The starting design was an antibody Fv directed at a DUF4160 domain-containing protein from Flavobacteriales.

Target sequence: MRVLGTIPHPRFKIVAYTLENQFYVEIEAGPMKQCHKLHKEQAKNLEGIRQWLDETFLDETYQLFERMYTASQDSVKRHFKD

Starting Fv: VH: QVQLVQSGAEVKKPGSSVKVSCKASGGIIKNYDISWVRQAPGQGLEWMGWIAPLFGMTNYAQKFQGRVIITADESSNTAYMELNSLKSEDTAVYYCAKAFRPLDSSGRQLLSGGLDIWGQGTMVTVSS VL: DIVLTQTPLSLPVSLGDQASISCRSSQSVLGSNTYLYLHWYLQKPGQSPKLLIYKISNRASGVPDRFSGSGSGTDFTLKISRVEAEDLGVYFCSQDDGGVIYTFGAGTKLELK

The two are predicted to dock like this:
């Protein structure tokens, strides 16, 4: 798996990788990370990945990260009090 | 009905540091993105940096990188901005402000909506 | 680096006048993974800035409908249909990147003739 490039964002660390006929796109904010697999025939290149990472998707992703973190912390609170 | 209340005015000597506090009421600071913006006398507004306290993420304006530290403390419900190596040019009113995250037509919370709640400002005077 | 250029820097008016303030961005709000939205603030003397218009044309809560924002690309306008005494102060346009990084215009002072 080889780094294709990074995509600047003020909230996210975004790194795209290439392996065989697929891209792997990692999106990270704080303790939360998602990894997405895209066929090269869909996105074609880094610019296609940038188009896919539109405002709607990234806004939704940040809210999902907040909910994932809250759920994780609620579990910590139930089991690791203080 | 969130309110942000800042610490009082300070007079500082060149080379020293200042730490301004921004206490939230009517809300939980950890749930807000907080920016720090300053205004020199008779001048415009200058963004200094930002914190998302939930994740502890920060982003600083290049001009202040290395001199500014923005933090938040959940237990005291307070955000802080520390500016080091003060110069006379740092004489300004310092504001904390909360980002507005409006809903779109489908009920999704957007990340870009400006700064809707501002603290009252903290005058920092740097003089010999 | 985004530069926001406001014109005019000073706008003398009579009460009841229409007023129009322009803001030009050095960078378009389209064509990147970060979206650059323009906002308008009013700062009255001795007060903190107050959000008036967010995302080009949306009025913030409690802002009268005599305020309207418009624009696209790099050119943006704030209009006040009938200036009232409470509208006097300094108007700033601002762009943010992802709700994080903010840039402000130099301000336009709306003042009585």
């Amino acid at each position: 798996m080889r780094v294709l490039g990074t995509i600047p964002h003020p909230r996210f660390k975004i790194v795209a990788y290439t392996l065989e006929n697929q891209f792997y796109v990692e999106i990270e904010a704080g303790p939360m990370k998602q990894c997405h697999k895209l066929h090269k025939e869909q996105a074609k290149n880094l610019e296609g990945i940038r188009q896919w990472l539109d405002e709607t998707f990234l806004d939704e992703t940040y809210q999902l990260f907040e909910r994932m973190y809250t759920a994780s912390q609620d579990s910590v609170k139930r089991h690791f009090k203080d | 009905q969130v309110q942000l209340v800042q610490s009082g005015a300070e007079v500082k000597k060149p080379g020293s540091s200042v730490k301004v506090s921004c206490k939230a009421s009517g809300g939980i600071i950890k749930n807000y993105d907080i920016s720090w913006v300053r205004q020199a006398p008779g001048q415009g507004l200058e963004w200094m940096g930002w914190i998302a306290p939930l994740f502890g993420m920060t982003n600083y304006a290049q001009k202040f990188q290395g001199r500014v530290i923005i933090t938040a403390d959940e237990s005291s419900n307070t955000a802080y901005m520390e500016l080091n190596s003060l110069k006379s040019e740092d004489t300004a009113v310092y504001y904390c402000a909360k980002a507005f995250r409006p809903l779109d037509s489908s009920g999704r919370q957007l990340l870009s909506g400006g700064l809707d709640i501002w603290g009252q400002g903290t005058m920092v005077t740097v003089s010999s | 680096d985004i530069v926001l250029t406001q014109t005019p820097l000073s706008l003398p008016v009579s009460l009841g006048d229409q007023a129009s303030i322009s803001c030009r961005s050095s960078q378009s709000v389209l064509g990147s993974n970060t979206y650059l939205y323009l906002h308008w603030y009013l700062q009255k003397p001795g007060q903190s800035p107050k959000l008036l218009i967010y995302k080009i044309s949306n009025r913030a809560s409690g802002v009268p409908d005599r305020f309207s924002g418009s624009g696209s690309g790099t050119d943006f306008t704030l209009k006040i249909s009938r200036v009232e005494a409470e509208d006097l102060g300094v108007y700033f346009c601002s762009q943010d990147d992802g709700g994080v990084i903010y840039t402000f215009g130099a301000g336009t002072k709306l003042e009585l003739k």

Numbering is sequential along each chain, and binder residues are marked VH or VL. All structures were modelled, and every effect on binding came from calculation rather than experiment.

The Fv sat across a target loop bearing P10 and R11 and an acidic helical stretch from E55 to Y69. CDR-L3 covered the loop, while VH D33 formed a salt bridge with R11. CDR-H2 supplied hydrophobic contacts around target P31, Y62, F65 and Y69. In CDR-H3, VH R101 and R108 paired with target E66 and E60, respectively, and CDR-L1 met target E55. This design was the first template, the best design so far on which each variant was built.

VH M57->I, in CDR-H2, left predicted binding about the same. Methionine had rested against target A29 and G30, whereas isoleucine only grazed them, R11 and Y62. Close contact there appeared dispensable, as did a hydrogen bond from VL Y35 to the target E55 backbone, which also disappeared. The template was kept.

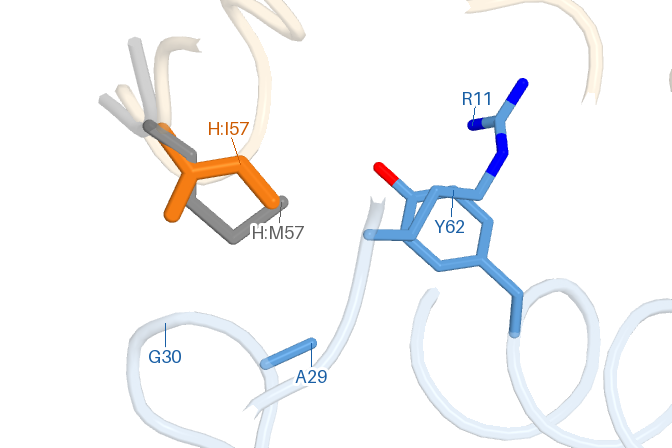
VH M57->I near target R11, A29, G30 and Y62, with the old side chain gray, the new one orange and target residues blue. In every panel, a dashed line is a polar contact in that particular model; a bond that most other predictions lack is treated as absent in the text.

VH R108->G with VL Y37->R, G98->Y and G99->E was strongly disfavored by the calculation. No reliable pose emerged. The changes removed the side chains that bonded to target E60 and E55 and may have crowded R11 by replacing two CDR-L3 glycines, but their effects could not be separated.

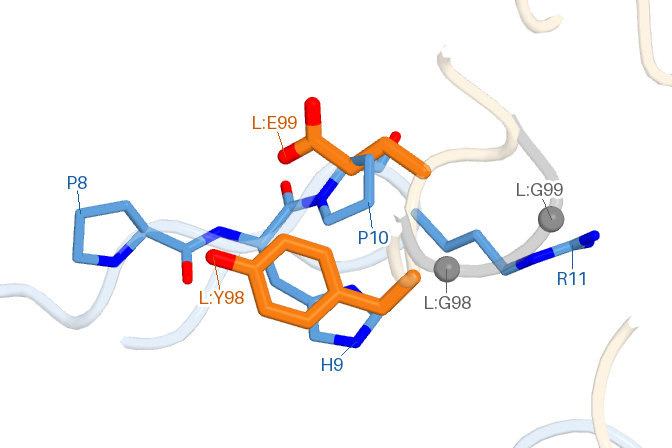
VL G98->Y and G99->E near target P8, H9, P10 and R11, overlaid on the template pose.

VH R108->Q with VL Y35->F and G99->M gave a large predicted loss. The binding mode became uncertain. Glutamine lacked the charge for the salt bridge to target E60, phenylalanine lacked tyrosine's hydrogen-bonding hydroxyl, and methionine added bulk beside target R11.

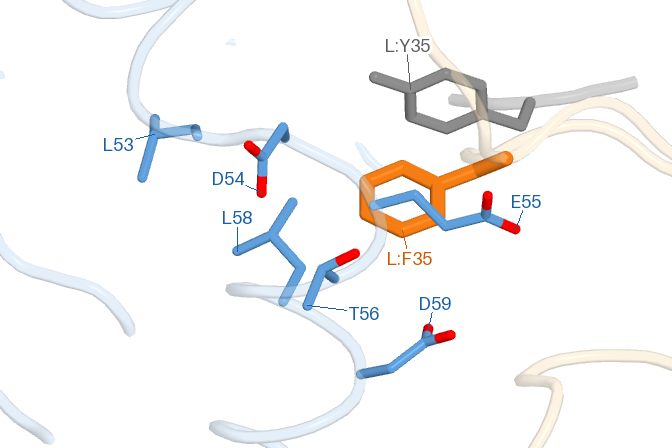
VL Y35->F near target L53, D54, E55, T56, L58 and D59, overlaid on the template pose.

VH K30->R and D33->P with VL T34->M and G99->R were computed to be highly unfavorable. The Fv could not be placed with confidence. VH K30 and VL T34 had made no lasting contact, so the likelier causes lay near target R11, which lost its aspartate partner and faced a new positive charge.

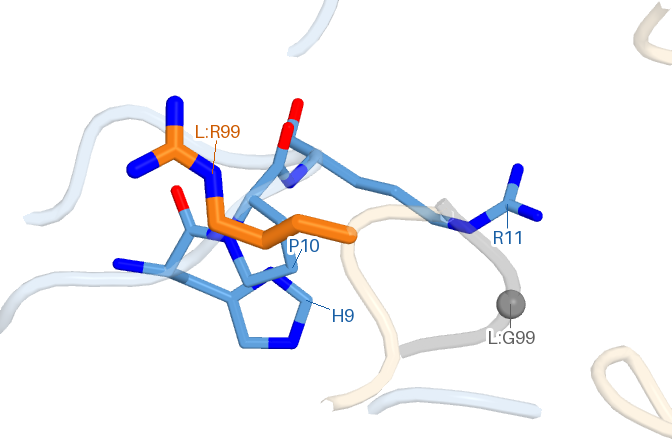
VL G99->R near target H9, P10 and R11, overlaid on the template pose.

The variant with VL N33->F, T34->N, Y37->P and D97->A was expected to be a much weaker binder. Proline gave up tyrosine's hydrogen bond and packing with target E55, alanine only brushed target P10, and VL position 34 remained out of contact. E55 found other partners, including the new phenylalanine and a salt bridge from VL K55, but these apparently did not compensate.

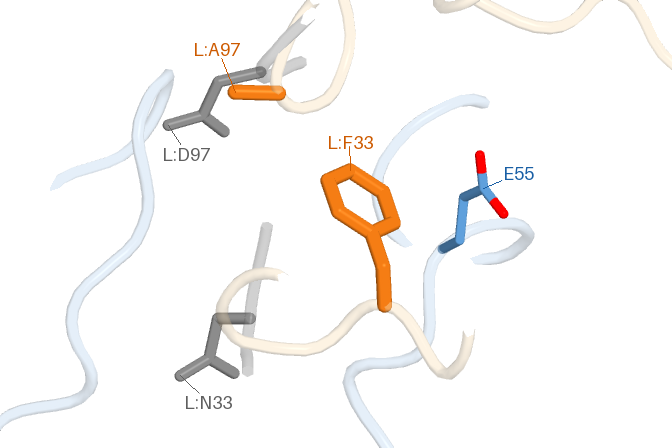
VL N33->F and D97->A with target E55, the template overlaid on the new pose.

For VH L54->T, R108->K and L111->M, the result was a large predicted loss. No dependable pose was found. VH L54 had lain against target E66 and Y69, and VH L111 against R11, D59 and Y62. Lysine kept the positive charge and methionine the hydrophobicity, suggesting that side-chain shape mattered at one or more of the three sites.

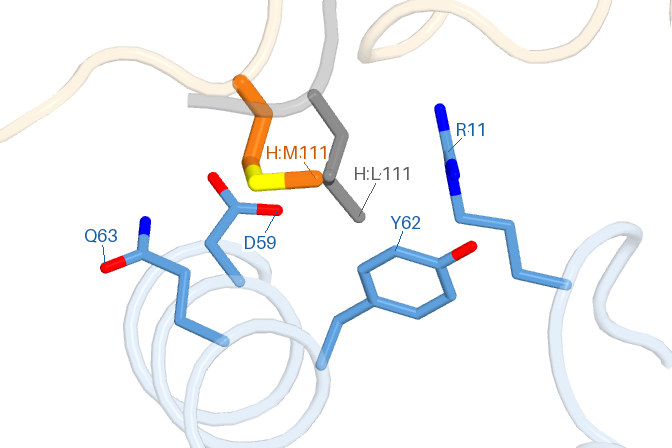
VH L111->M near target R11, D59, Y62 and Q63.

VH R108->N with VL Y35->N and V100->W was heavily disfavored by the calculation. Its placement was unresolved. The short asparagines replaced side chains that had reached target E60 and E55, and tryptophan may have been too large for valine's site against target P10 and R11.

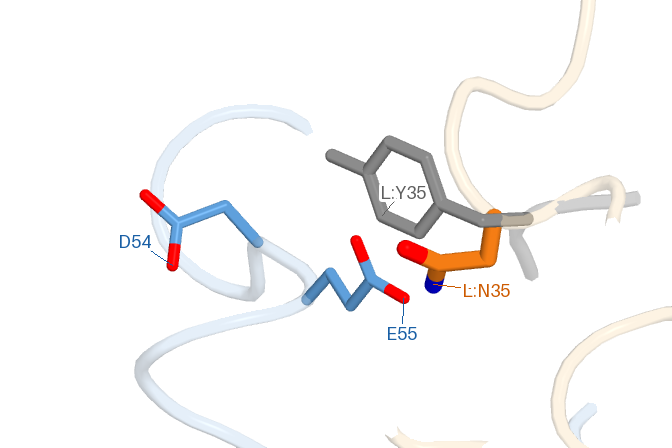
VL Y35->N near target D54 and E55, overlaid on the template pose.

VH L54->S with VL K55->A, D97->S and V100->E was computed to be very unfavorable. Again the pose was uncertain. Serine and glutamate replaced nonpolar contacts with target Y69 and P10, respectively, a plausible cost. VL D97 had also contacted P10, whereas VL K55 had only skimmed target E55.

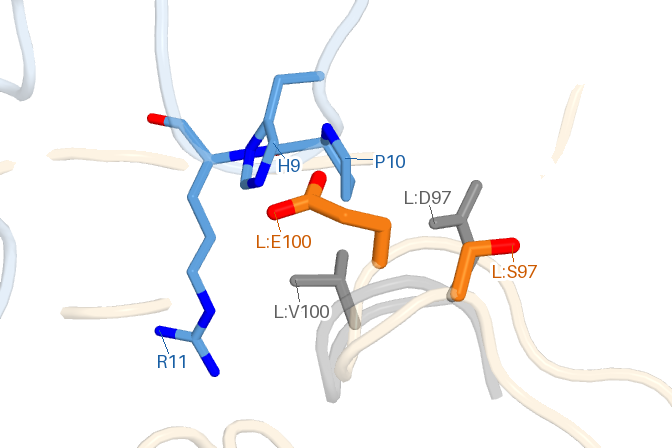
VL V100->E and D97->S near target H9, P10 and R11, overlaid on the template pose.

VL D97->Q alone produced a predicted loss. Aspartate had sat against target P10, but glutamine hardly reached it. A salt bridge from VL K55 to target E55 and a backbone hydrogen bond from VL G99 to target R11 appeared, so looser contact with the proline may have outweighed both.

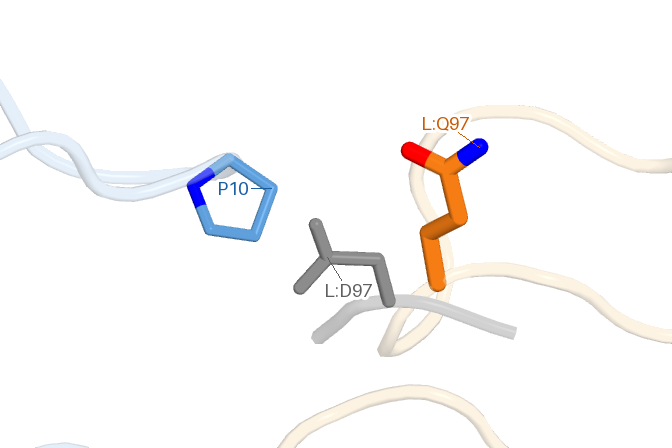
VL D97->Q beside target P10.

Combining VH D33->S, R101->Q and L111->V with VL V100->I was expected to give a far weaker binder. No credible pose resulted. The salt bridges to target R11 and E66 were both removed, and the hydrophobic side chains flanking R11 were reshaped, leaving several possible causes.

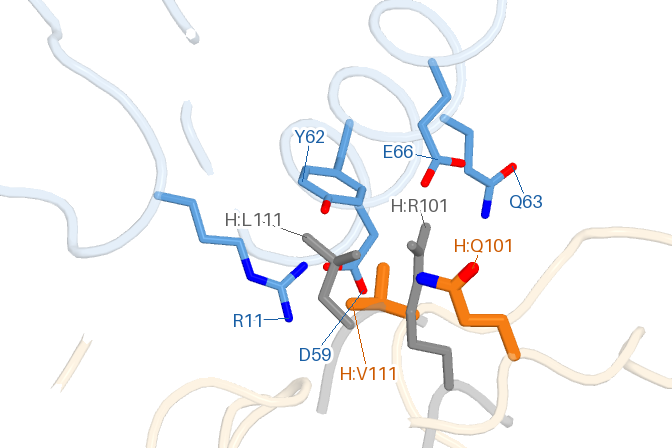
VH L111->V and R101->Q near target R11, D59, Y62, Q63 and E66.

VL Y37->H, in CDR-L1, was favored by the calculation and became the template. Like tyrosine, histidine both lay against target E55 and hydrogen-bonded to it. The VH L111 backbone gained a hydrogen bond to target D59, while VL Y35 lost its contacts with target D54 and the E55 backbone. The smaller polar ring may have fitted the glutamate better, although the contacts did not establish this.

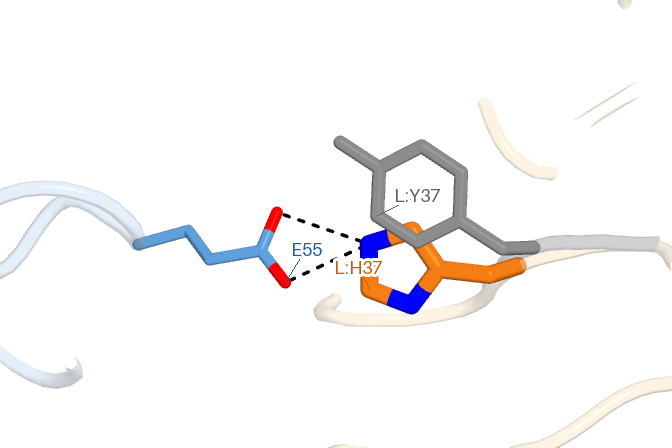
VL Y37->H beside target E55.

VH I28->S, F55->L and L110->S together gave a predicted gain and were carried forward. Leucine kept phenylalanine's contacts with target P31, Y62, F65, E66 and Y69, though not G30, so this patch did not appear to require an aromatic ring. VH position 28 stayed clear of the target, and position 110 remained marginal to target D59. VH M57 gained contact with target Y62, but VH D33 approached the like-charged target E66. No single change could be credited.

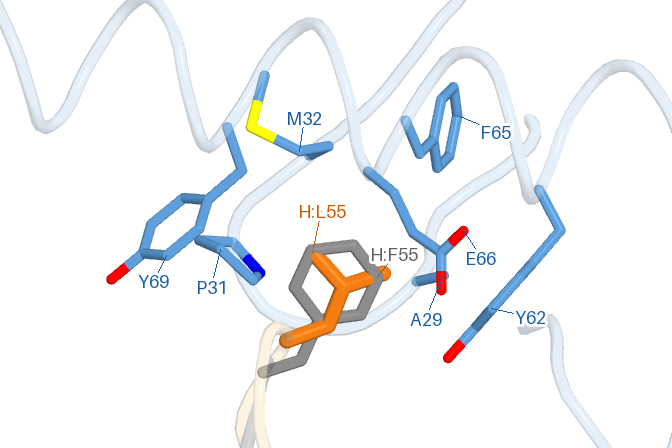
VH F55->L near target A29, P31, M32, Y62, F65, E66 and Y69.

VH Y32->L and Q109->I with VL D97->Y and G98->A were computed to be favorable, and all four entered the template. Isoleucine added packing against target Q63 and alanine against target P10, each preserving its backbone hydrogen bond. Tyrosine maintained contact with P10, consistent with the tendency of aromatic rings to stack on proline. VH position 32 remained outside the interface. New hydrogen bonds linked the VH L111 backbone to target R11, and VL N33 to the backbone of target R50 and L53. Added packing around preserved bonds was a plausible explanation for the group's effect.

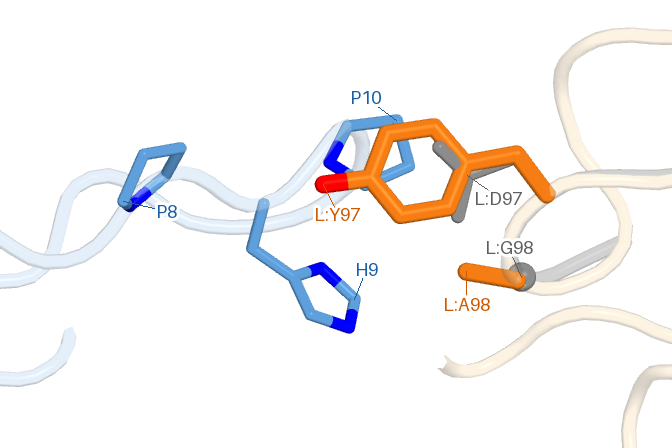
VL G98->A and D97->Y near target P8, H9 and P10.

VH L55->I and S110->V with VL Y35->N led to a large predicted loss. Isoleucine reached target A29 but gave up P31, E66 and Y69. VL Y35 had by then settled against target H9, E55 and L58 and bonded to the L53 backbone, and asparagine kept none of this. Valine, like serine, only grazed target D59, and VH contacts with target Q63 were lost. The interface thus thinned on both chains.

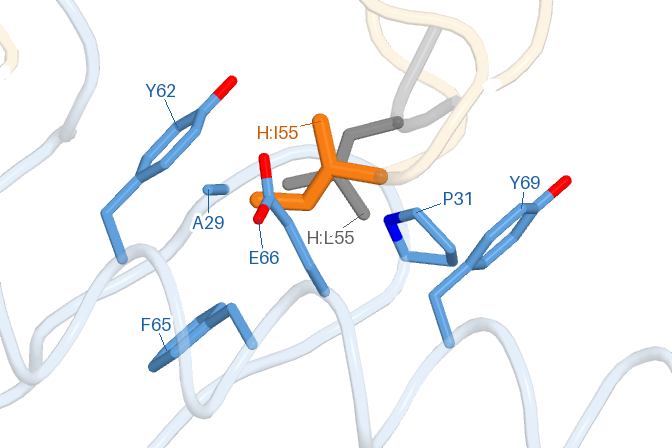
VH L55->I near target A29, P31, Y62, F65, E66 and Y69.

VH L55->V with VL S32->R and H37->K was strongly disfavored by the calculation. The pose shifted. Valine made no stable contact with the target's hydrophobic patch, and lysine did not engage target E55 despite its complementary charge. Arginine brushed target D59, where serine had skirted E47 and Q51. Positive charge alone appeared a poor substitute for fit.

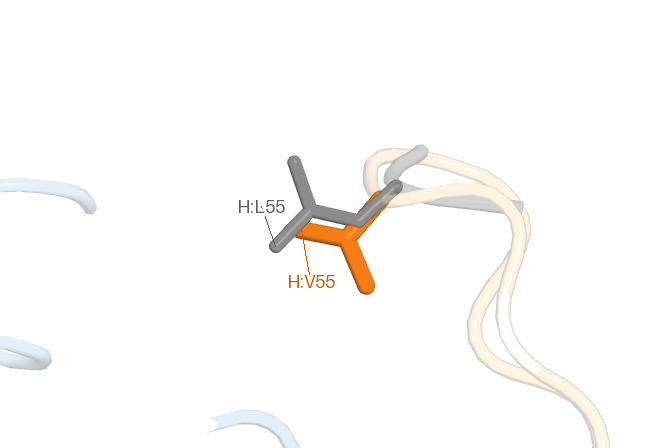
VH L55->V, with the template overlaid on the new pose and no target residue close enough to be drawn.

The best design carried VH I28->S, Y32->L, F55->L, Q109->I and L110->S with VL Y37->H, D97->Y and G98->A. It had a confidently modelled interface and was expected to be a much stronger binder than the starting Fv.

Final Fv: VH: QVQLVQSGAEVKKPGSSVKVSCKASGGSIKNLDISWVRQAPGQGLEWMGWIAPLLGMTNYAQKFQGRVIITADESSNTAYMELNSLKSEDTAVYYCAKAFRPLDSSGRISLSGGLDIWGQGTMVTVSS VL: DIVLTQTPLSLPVSLGDQASISCRSSQSVLGSNTYLHLHWYLQKPGQSPKLLIYKISNRASGVPDRFSGSGSGTDFTLKISRVEAEDLGVYFCSQDYAGVIYTFGAGTKLELK

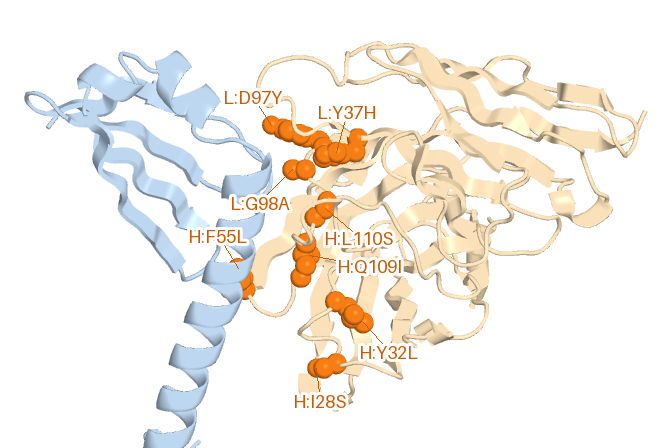
The final complex, with the target pale blue, the binder pale orange and side chains that differ from the start as orange spheres.

Overall, the predictions favored close cover of target P10 by VL Y97, A98, V100 and I101, and a hydrogen-bonding ring at VL 37, preferably histidine, against target E55, with VL Y35 alongside. They favored leucine at VH 54, 55 and 111 and isoleucine at VH 109 along the helical face from target D59 to Y69. Salt bridges from VH D33, R101 and R108 to target R11, E66 and E60 persisted in every improved design. The predictions argued against glutamine at VL 97 and, less certainly because these changes came in groups, against removing those bridges, β-branched residues at VH 55, bulky or charged residues at VL 99 and 100, and loss of the rings at VL 35 and 37.